Shaping a minibinder against an ASCH domain-containing protein

The target is an ASCH domain-containing protein from Hyphomicrobiales, and the sequence here may be just one domain of it.

Target sequence: MKQPWAELILLGRKTIEVRSWPTDFRGPLILHTGKKPELEALFRYPDIDASYLGGFVGVAELVNVELFTHASWSRLRSEHMVPGPMPGEAFGWRFRHVRRLKRPVDASGSLKLFPVSENARQAMEF

The starting binder, 71 residues long: MSEEERIRRAFRRIFESARELVRRGIPDEEQAKYPLATPEDRELAERFLERYRGHPEVIQEVMRRAREELQ

Structure prediction before any mutation:
């Protein structure tokens, strides 16, 4: 995902990530920040430190994936924090139990899921 | 004027614009209609963030100084 959205999830201000695809996966996912931020959003939140780009910043538990309607998009705006109208087909990925890494880990980006295996999580520093 | 100073001033102008939207009471759902940066300031900010990717301490300091100038 792009900053500042990853940082807003880590801070607990954003609990729903918006994606154009669903998944049946539930459980812990690595939060990855992309190399390019979403500039207008970054500018809108000057009070948060969303300066780390291009790697892993934390882990969050994916607990639900739900297709948005126009009604639920408006109702859940405070949770997904995306301004403006609903994009095309959009899915809300609901996260709980967010944990920030003690130090970010540089890693190339991917559009795929970053599931956390038990061994991989034990190697991460929190 | 140094490039760092030019970039810091670009962020200051952007943050002033963001503060102005809040002061005007523009609702969150309407804020996307109001660009916060001129094309020039946006390009400066974008190039700076790309150049210093991997160096968050540099990015943080420039943005912090820009915010302090608004106080």
């Amino acid at each position: 995902m792009k900053q500042p959205w990853a940082e807003l999830i880590l801070l607990g201000r954003k609990t729903i990530e918006v994606r154009s695809w669903p998944t049946d996966f539930r459980g812990p996912l690595i939060l990855h920040t992309g190399k390019k931020p979403e500039l207008e959003a970054l500018f809108r939140y000057p009070d948060i430190d969303a300066s780390y780009l291009g790697g892993f910043v934390g882990v969050a538990e994916l607990v639900n994936v739900e297709l948005f309607t126009h009604a639920s998009w408006s109702r859940l705006r405070s949770e997904h924090m995306v301004p403006g109208p609903m994009p095309g087909e959009a899915f809300g990925w609901r996260f709980r139990h967010v944990r920030r890494l003690k130090r970010p880990v540089d890693a190339s980006g991917s559009l795929k899921l970053f599931p956390v295996s038990e061994n991989a999580r034990q190697a991460m520093e929190f | 004027m140094s490039e760092e100073e030019r970039i810091r001033r670009a962020f200051r102008r952007i943050f002033e614009s963001a503060r102005e939207l809040v002061r005007r009471g523009i609702p969150d759902e309407e804020q996307a209609k109001y660009p916060l940066a001129t094309p020039e300031d946006r390009e400066l900010a974008e190039r700076f963030l790309e150049r210093y990717r991997g160096h968050p301490e540099v990015i943080q300091e420039v943005m912090r100084r820009a915010r302090e100038e608004l106080q």

The target's site centers on a helix bearing hydrophobic Leu39 and Phe43 beside charged Glu40 and Arg44. Flanking loops supply Lys35 and the stretch from Tyr45 to Leu53, while Arg77 and Pro83 come from farther along the chain. Every structure and every effect on binding described here is computed rather than measured. Each trial mutates the working design, the best so far, and is compared with it.

Trial 1. What does p.Ala37Glu + p.Arg67Glu do to the starting binder? Result: The modelled interaction gets much weaker, and both mutations are dropped. The binder's loop residue Ala37 lies against target Phe43, and Arg67 in helix 4 rests on target Pro46 and hydrogen-bonds to its backbone. The variant cannot be placed reliably. A charge beside an aromatic ring and the loss of a hydrogen-bond donor are both plausible causes.

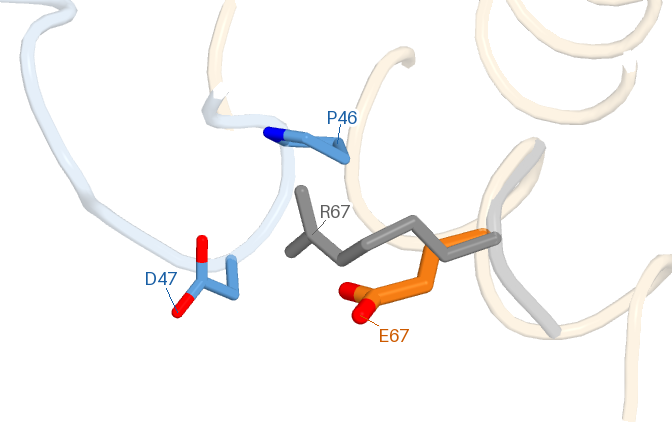
Binder p.Arg67Glu is overlaid on the working design's pose, with the old side chain gray, the new one orange, and target Pro46 and Asp47 blue. Here and below, any dashes link polar atoms that lie close in one sampled model; the description keeps to bonds found in a majority of the models.

Trial 2. How does p.Ile14Leu in helix 1 fare? Result: It is predicted to improve binding greatly and enters the working design. Leu14 touches target Phe43 as isoleucine did, but the surrounding contacts shift. Binder Phe11 and Phe15 now meet Phe43, and Ala18 reaches target Arg44. Binder Leu36 and Ala45 leave Phe43, and Glu46 eases off target Leu39. Leucine branches farther from the backbone and suits helices better, which may let helix 1 settle against the target.

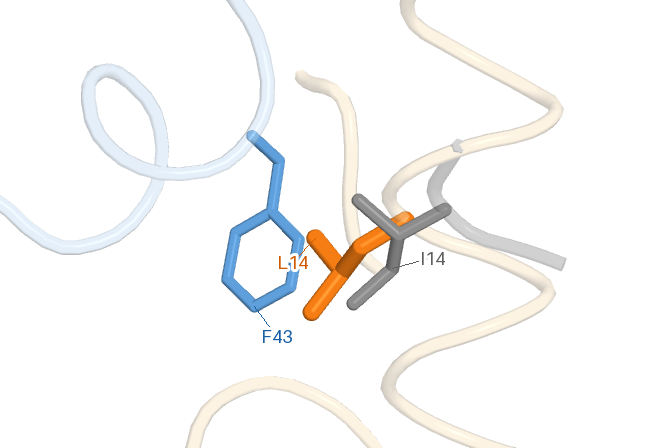
Binder p.Ile14Leu appears beside target Phe43.

Trial 3. What follows from p.Pro35His + p.Pro56Thr? Result: The modelled interaction gets weaker, so both prolines stay. Binder loop position 35 only grazes target Glu40 with either residue. In helix 4, Pro56 sits against target Ser51 and Tyr52, with a backbone hydrogen bond to Ser51, whereas Thr56 hardly reaches them. Binder Arg67 also stops resting on target Pro46. A loosened helix 4 seems the likelier cause, though the mutations are not separated.

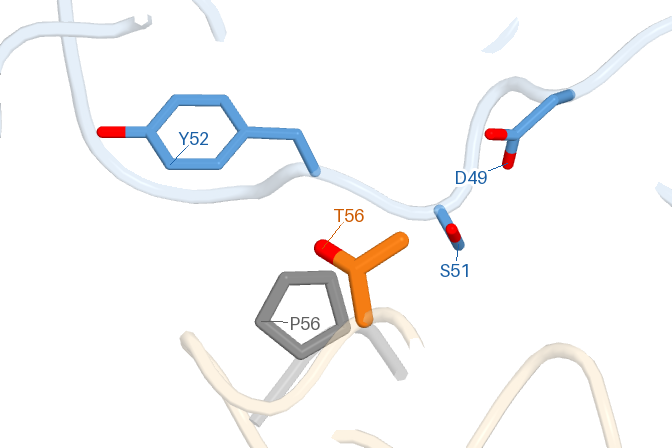
Binder p.Pro56Thr is shown with target Asp49, Ser51 and Tyr52.

Trial 4. What about p.Leu36Thr + p.Ala45Phe? Result: The pair is predicted to impair binding severely and is set aside. In the working design, loop residue Leu36 contacts target Glu40 and makes a backbone hydrogen bond to it, while Ala45 in helix 3 meets target Leu39. No dependable arrangement emerges for the variant. Phenylalanine may be too large for alanine's space, or threonine may disturb the loop.

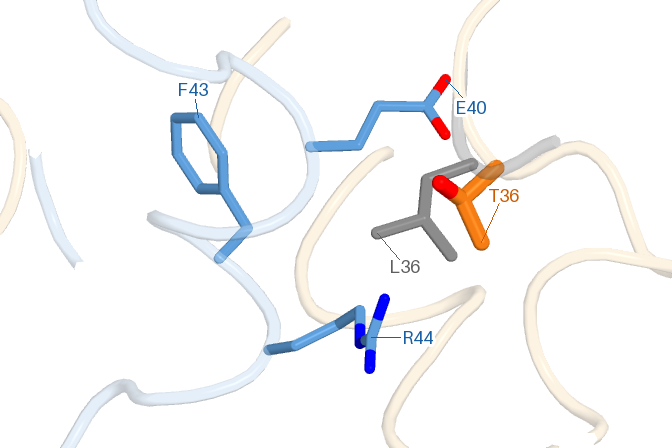
Binder p.Leu36Thr is overlaid on the working design's pose near target Glu40, Phe43 and Arg44.

Trial 5. How does the binder respond to p.Gln31Ala + p.Leu36Pro? Result: Its modelled interaction gets far weaker, and neither mutation is kept. Position 31 in helix 2 remains at the fringe of target Arg44. Pro36 still touches target Glu40 but loses the backbone hydrogen bond, perhaps because proline has no amide hydrogen. Binder Glu29 also loses its backbone bond to target Gly84, and Arg42 its close fit against Glu40. Other shifts evidently fail to compensate: binder Asp28 forms a salt bridge with target Arg44, Glu46 regains target Leu39, and Arg53 escapes the like charge of target Lys35.

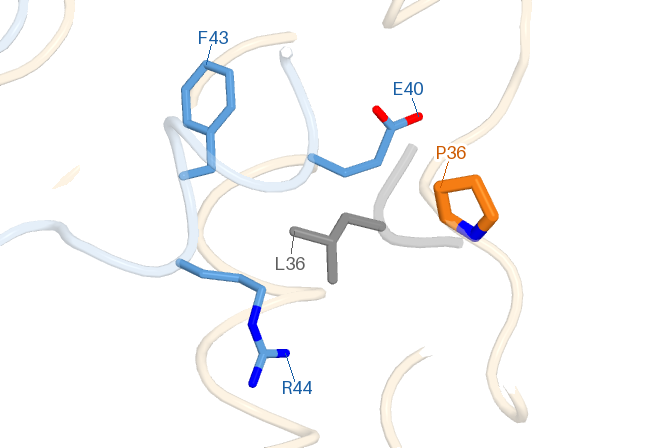
Binder p.Leu36Pro is drawn with target Glu40, Phe43 and Arg44.

Trial 6. What happens with p.Phe11Val in helix 1? Result: The modelled interaction becomes much weaker, so Phe11 remains. Its ring lies against target Phe43, and with valine the binder's position is uncertain. The short, branched side chain probably cannot replace that contact between rings.

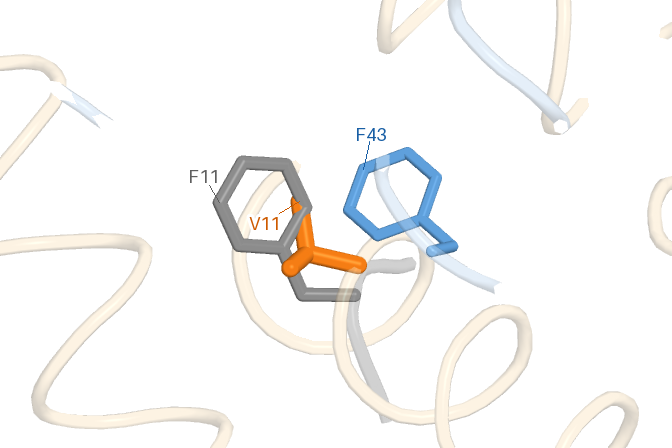
Binder p.Phe11Val is seen next to target Phe43.

Trial 7. And p.Ala32Glu in helix 2? Result: Predicted binding is essentially unchanged, and the working design keeps alanine. Ala32 rests on target Pro83, while glutamate only brushes Pro83, Gly84 and Pro85. This suggests that the small contact contributes little.

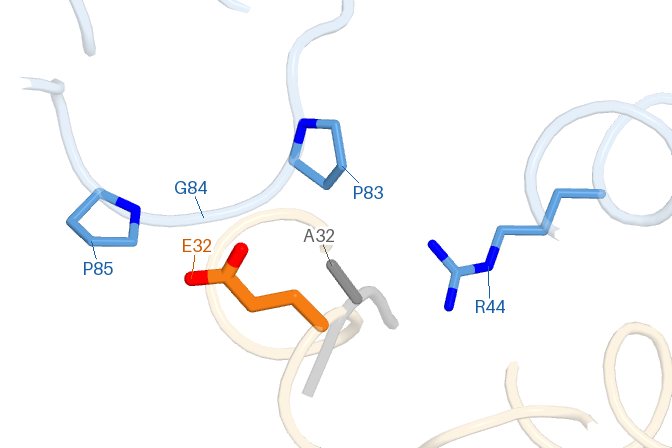
Binder p.Ala32Glu appears with target Arg44, Pro83, Gly84 and Pro85.

Trial 8. Where does p.Phe15Leu + p.Arg42Asn lead? Result: It is predicted to impair binding sharply and is discarded. Phe15 in helix 1 spans target Phe43 and Pro46. Arg42 in helix 3 lies along target Leu39 and Glu40, forming a salt bridge with the latter. The variant yields no trustworthy complex. Leucine lacks the ring, and asparagine the charge and reach, so either could be responsible.

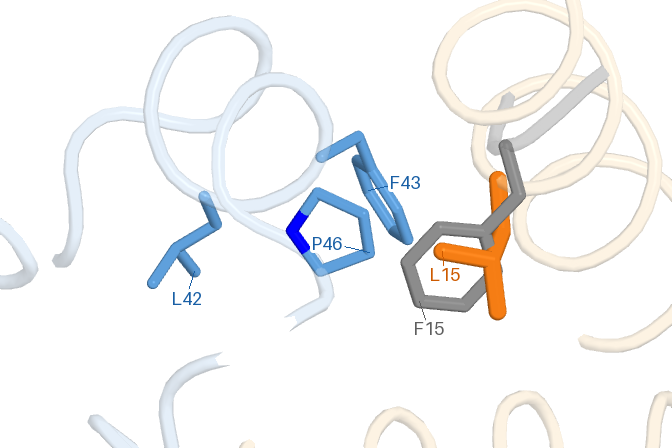
Binder p.Phe15Leu is shown with target Leu42, Phe43 and Pro46.

Trial 9. What is the effect of p.Phe11Tyr? Result: The modelled interaction gets far weaker, and phenylalanine stays. Tyrosine adds only a hydroxyl to the ring that meets target Phe43, yet the binder can no longer be positioned with confidence. Together with the valine result, this suggests a snug, nonpolar space where being aromatic is not enough.

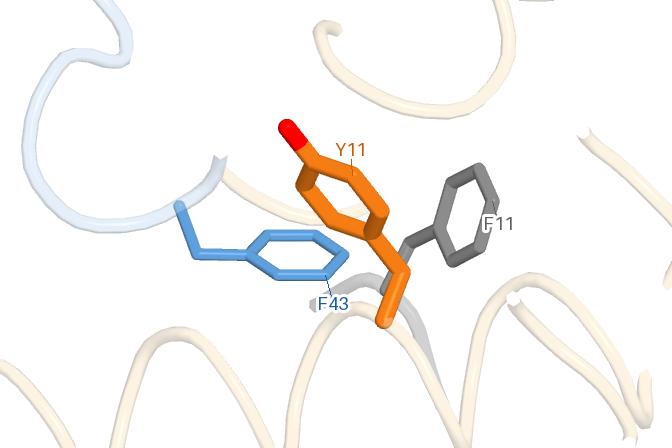
Binder p.Phe11Tyr is drawn beside target Phe43.

Trial 10. How does p.Phe11Asp + p.Gln60Ala compare? Result: This pair is predicted to impair binding heavily and is left behind. It removes both the ring facing target Phe43 and the helix 4 amide that hydrogen-bonds to target Asp49, and the variant's placement is unresolved. The other position 11 variants make aspartate the leading suspect, but Ala60 may contribute.

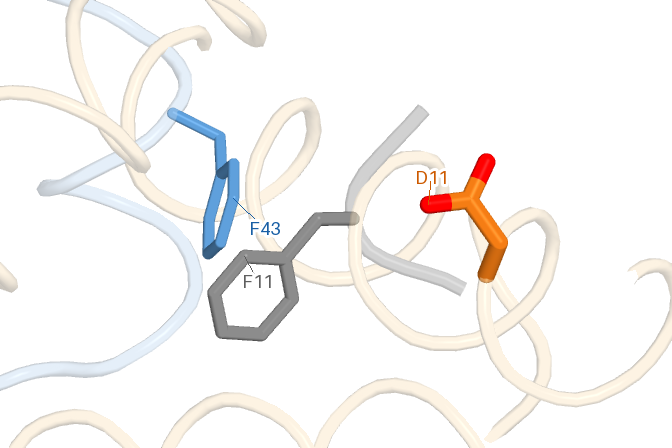
Binder p.Phe11Asp is overlaid on the working design's pose beside target Phe43.

Trial 11. What comes of p.Asp28Leu + p.Gln60Lys? Result: The modelled interaction gets stronger, and both mutations join the working design. In helix 2, Asp28 scarcely reaches target Pro83, whereas Leu28 settles against Arg77, Met81 and Pro83. Binder Lys60 stays against target Asp49 and replaces the hydrogen bond with a salt bridge. The gain may come from nonpolar contact, charge pairing or both.

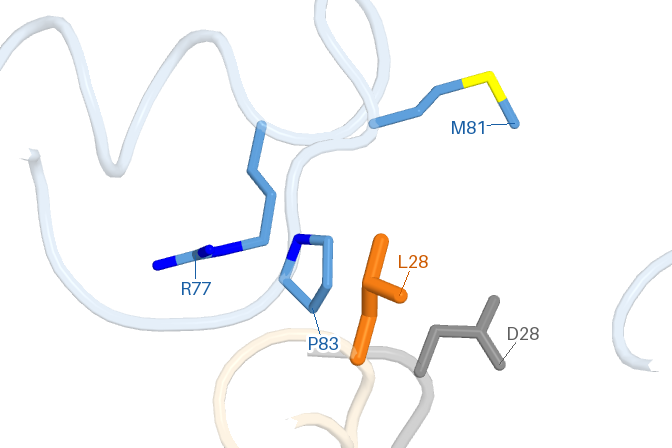
Binder p.Asp28Leu appears with target Arg77, Met81 and Pro83.

Trial 12. What does p.Leu14Tyr + p.Glu29Trp do? Result: The modelled interaction holds about level, and neither mutation is adopted. Binder Tyr14 keeps target Phe43 and adds Leu39 and Glu40. In helix 2, Trp29 retains the contact with target Arg77 and the backbone bond to Gly84, but gives up glutamate's salt bridge to Arg77. A gain and a loss may cancel, or both may be small.

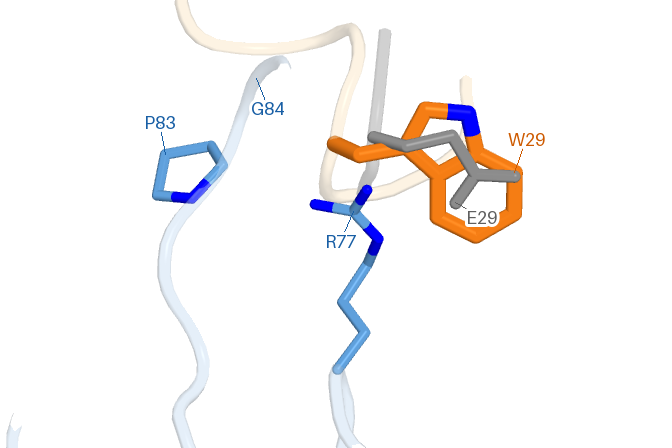
Binder p.Glu29Trp is shown with target Arg77, Pro83 and Gly84.

Trial 13. How about p.Glu29Gln + p.Ala32Trp? Result: Predicted binding hardly moves, so the working design stands. Binder Gln29 loses the salt bridge but still touches target Arg77 and bonds to the Gly84 backbone. Trp32 extends alanine's contact with target Pro83 to Gly84 and Pro85. This edge seems tolerant of varied side chains, although offsetting effects remain possible.

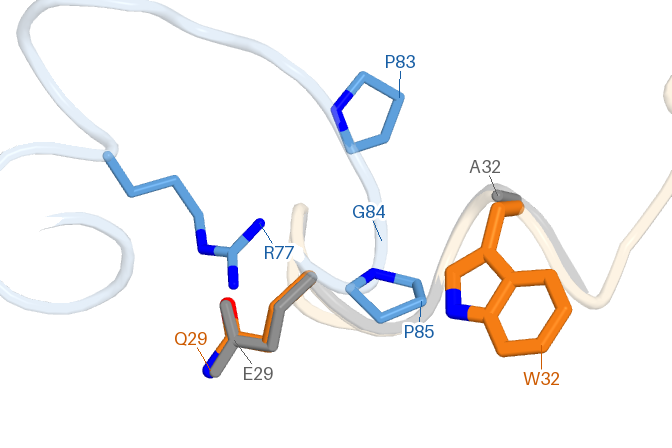
Binder p.Glu29Gln + p.Ala32Trp is drawn with target Arg77, Pro83, Gly84 and Pro85.

Trial 14. What follows from p.Glu46Asp in helix 3? Result: The modelled interaction stays much the same, and Glu46 is retained. Both acids merely skim target Leu39, so shortening the side chain probably has little to disturb.

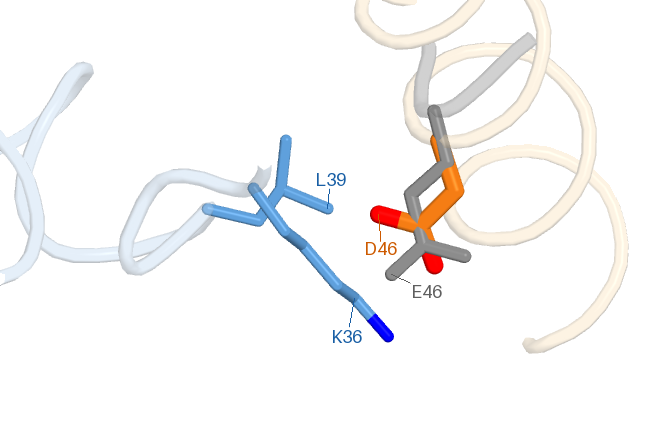
Binder p.Glu46Asp is seen near target Lys36 and Leu39.

Trial 15. How does p.Ala32Val + p.Ile59Trp fare? Result: The modelled interaction gets much weaker, and the pair is rejected. Binder Ala32 meets target Pro83 and Ile59 in helix 4 meets target Ser51, but the variant's contacts cannot be assigned reliably. Since position 32 accepts other residues, crowding by Trp59 is the likelier explanation, though valine could also unsettle helix 2.

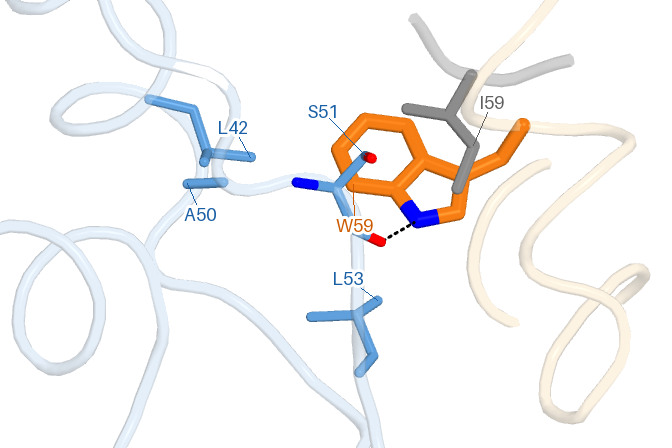
Binder p.Ile59Trp appears with target Leu42, Ala50, Ser51 and Leu53.

Trial 16. What happens with p.Leu28Lys + p.Leu36Ile? Result: The pair is predicted to improve binding and is carried forward. Binder Lys28 leaves target Arg77, Met81 and Pro83 to lie against Tyr45 and hydrogen-bond to the Arg44 backbone. Ile36 loses leucine's contact with target Arg44 but keeps both the contact and the backbone bond with Glu40, and binder Ala37 now engages Glu40 in the same ways. Binder Glu29 loses its bond to target Gly84, and Arg42 its close fit against Glu40, though that salt bridge survives. The new hydrogen bonds may outweigh these losses, but neither mutation can be credited alone.

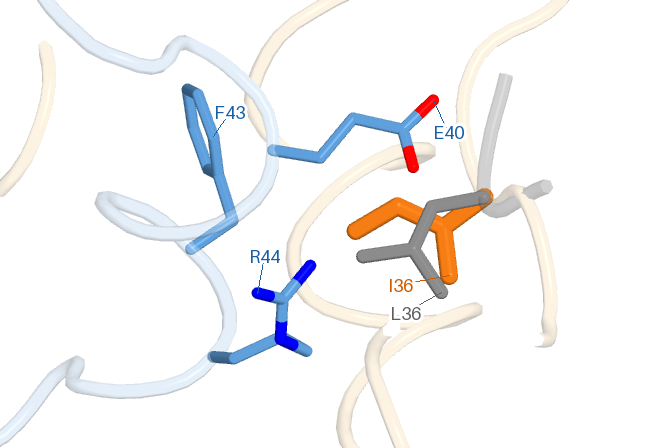
Binder p.Leu36Ile is shown with target Glu40, Phe43 and Arg44.

The best design overall carries p.Ile14Leu + p.Asp28Lys + p.Leu36Ile + p.Gln60Lys. Its interface is confidently predicted, and its modelled interaction is far stronger than the starting binder's.

Final sequence: MSEEERIRRAFRRLFESARELVRRGIPKEEQAKYPIATPEDRELAERFLERYRGHPEVIKEVMRRAREELQ

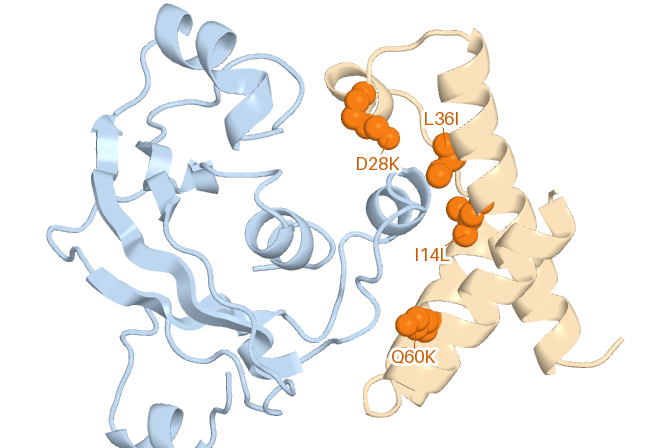
The whole final complex shows the target in pale blue and the binder in pale orange, with side chains that differ from the start as orange spheres.

The predictions favor, above all, a hydrophobic cluster around target Phe43, built from binder Phe11, Leu14, Phe15 and Met63. Single mutations give the clearest evidence: leucine is preferred to isoleucine at 14, and phenylalanine to valine or tyrosine at 11.

Around that cluster, they favor positive partners for the target's acids, with binder Arg42 at Glu40 and Lys60 at Asp49. They also favor long hydrogen-bond donors, binder Lys28 and Arg67, at the backbone of target Arg44 and Pro46 respectively. The binder's Ile36 and Ala37 hold target Glu40 through backbone bonds, small Ala45 fits against target Leu39, and Pro56 and Ile59 rest on target Ser51. These preferences come from paired mutations and are less certain. Binder positions 29, 32 and 46 appear more forgiving.

The predictions argue against shrinking binder position 11 or making it polar. More tentatively, they disfavor bulky rings at 45 and 59, acids at 37 and 67, proline or threonine at 36, and giving up Phe15, Arg42 or Pro56.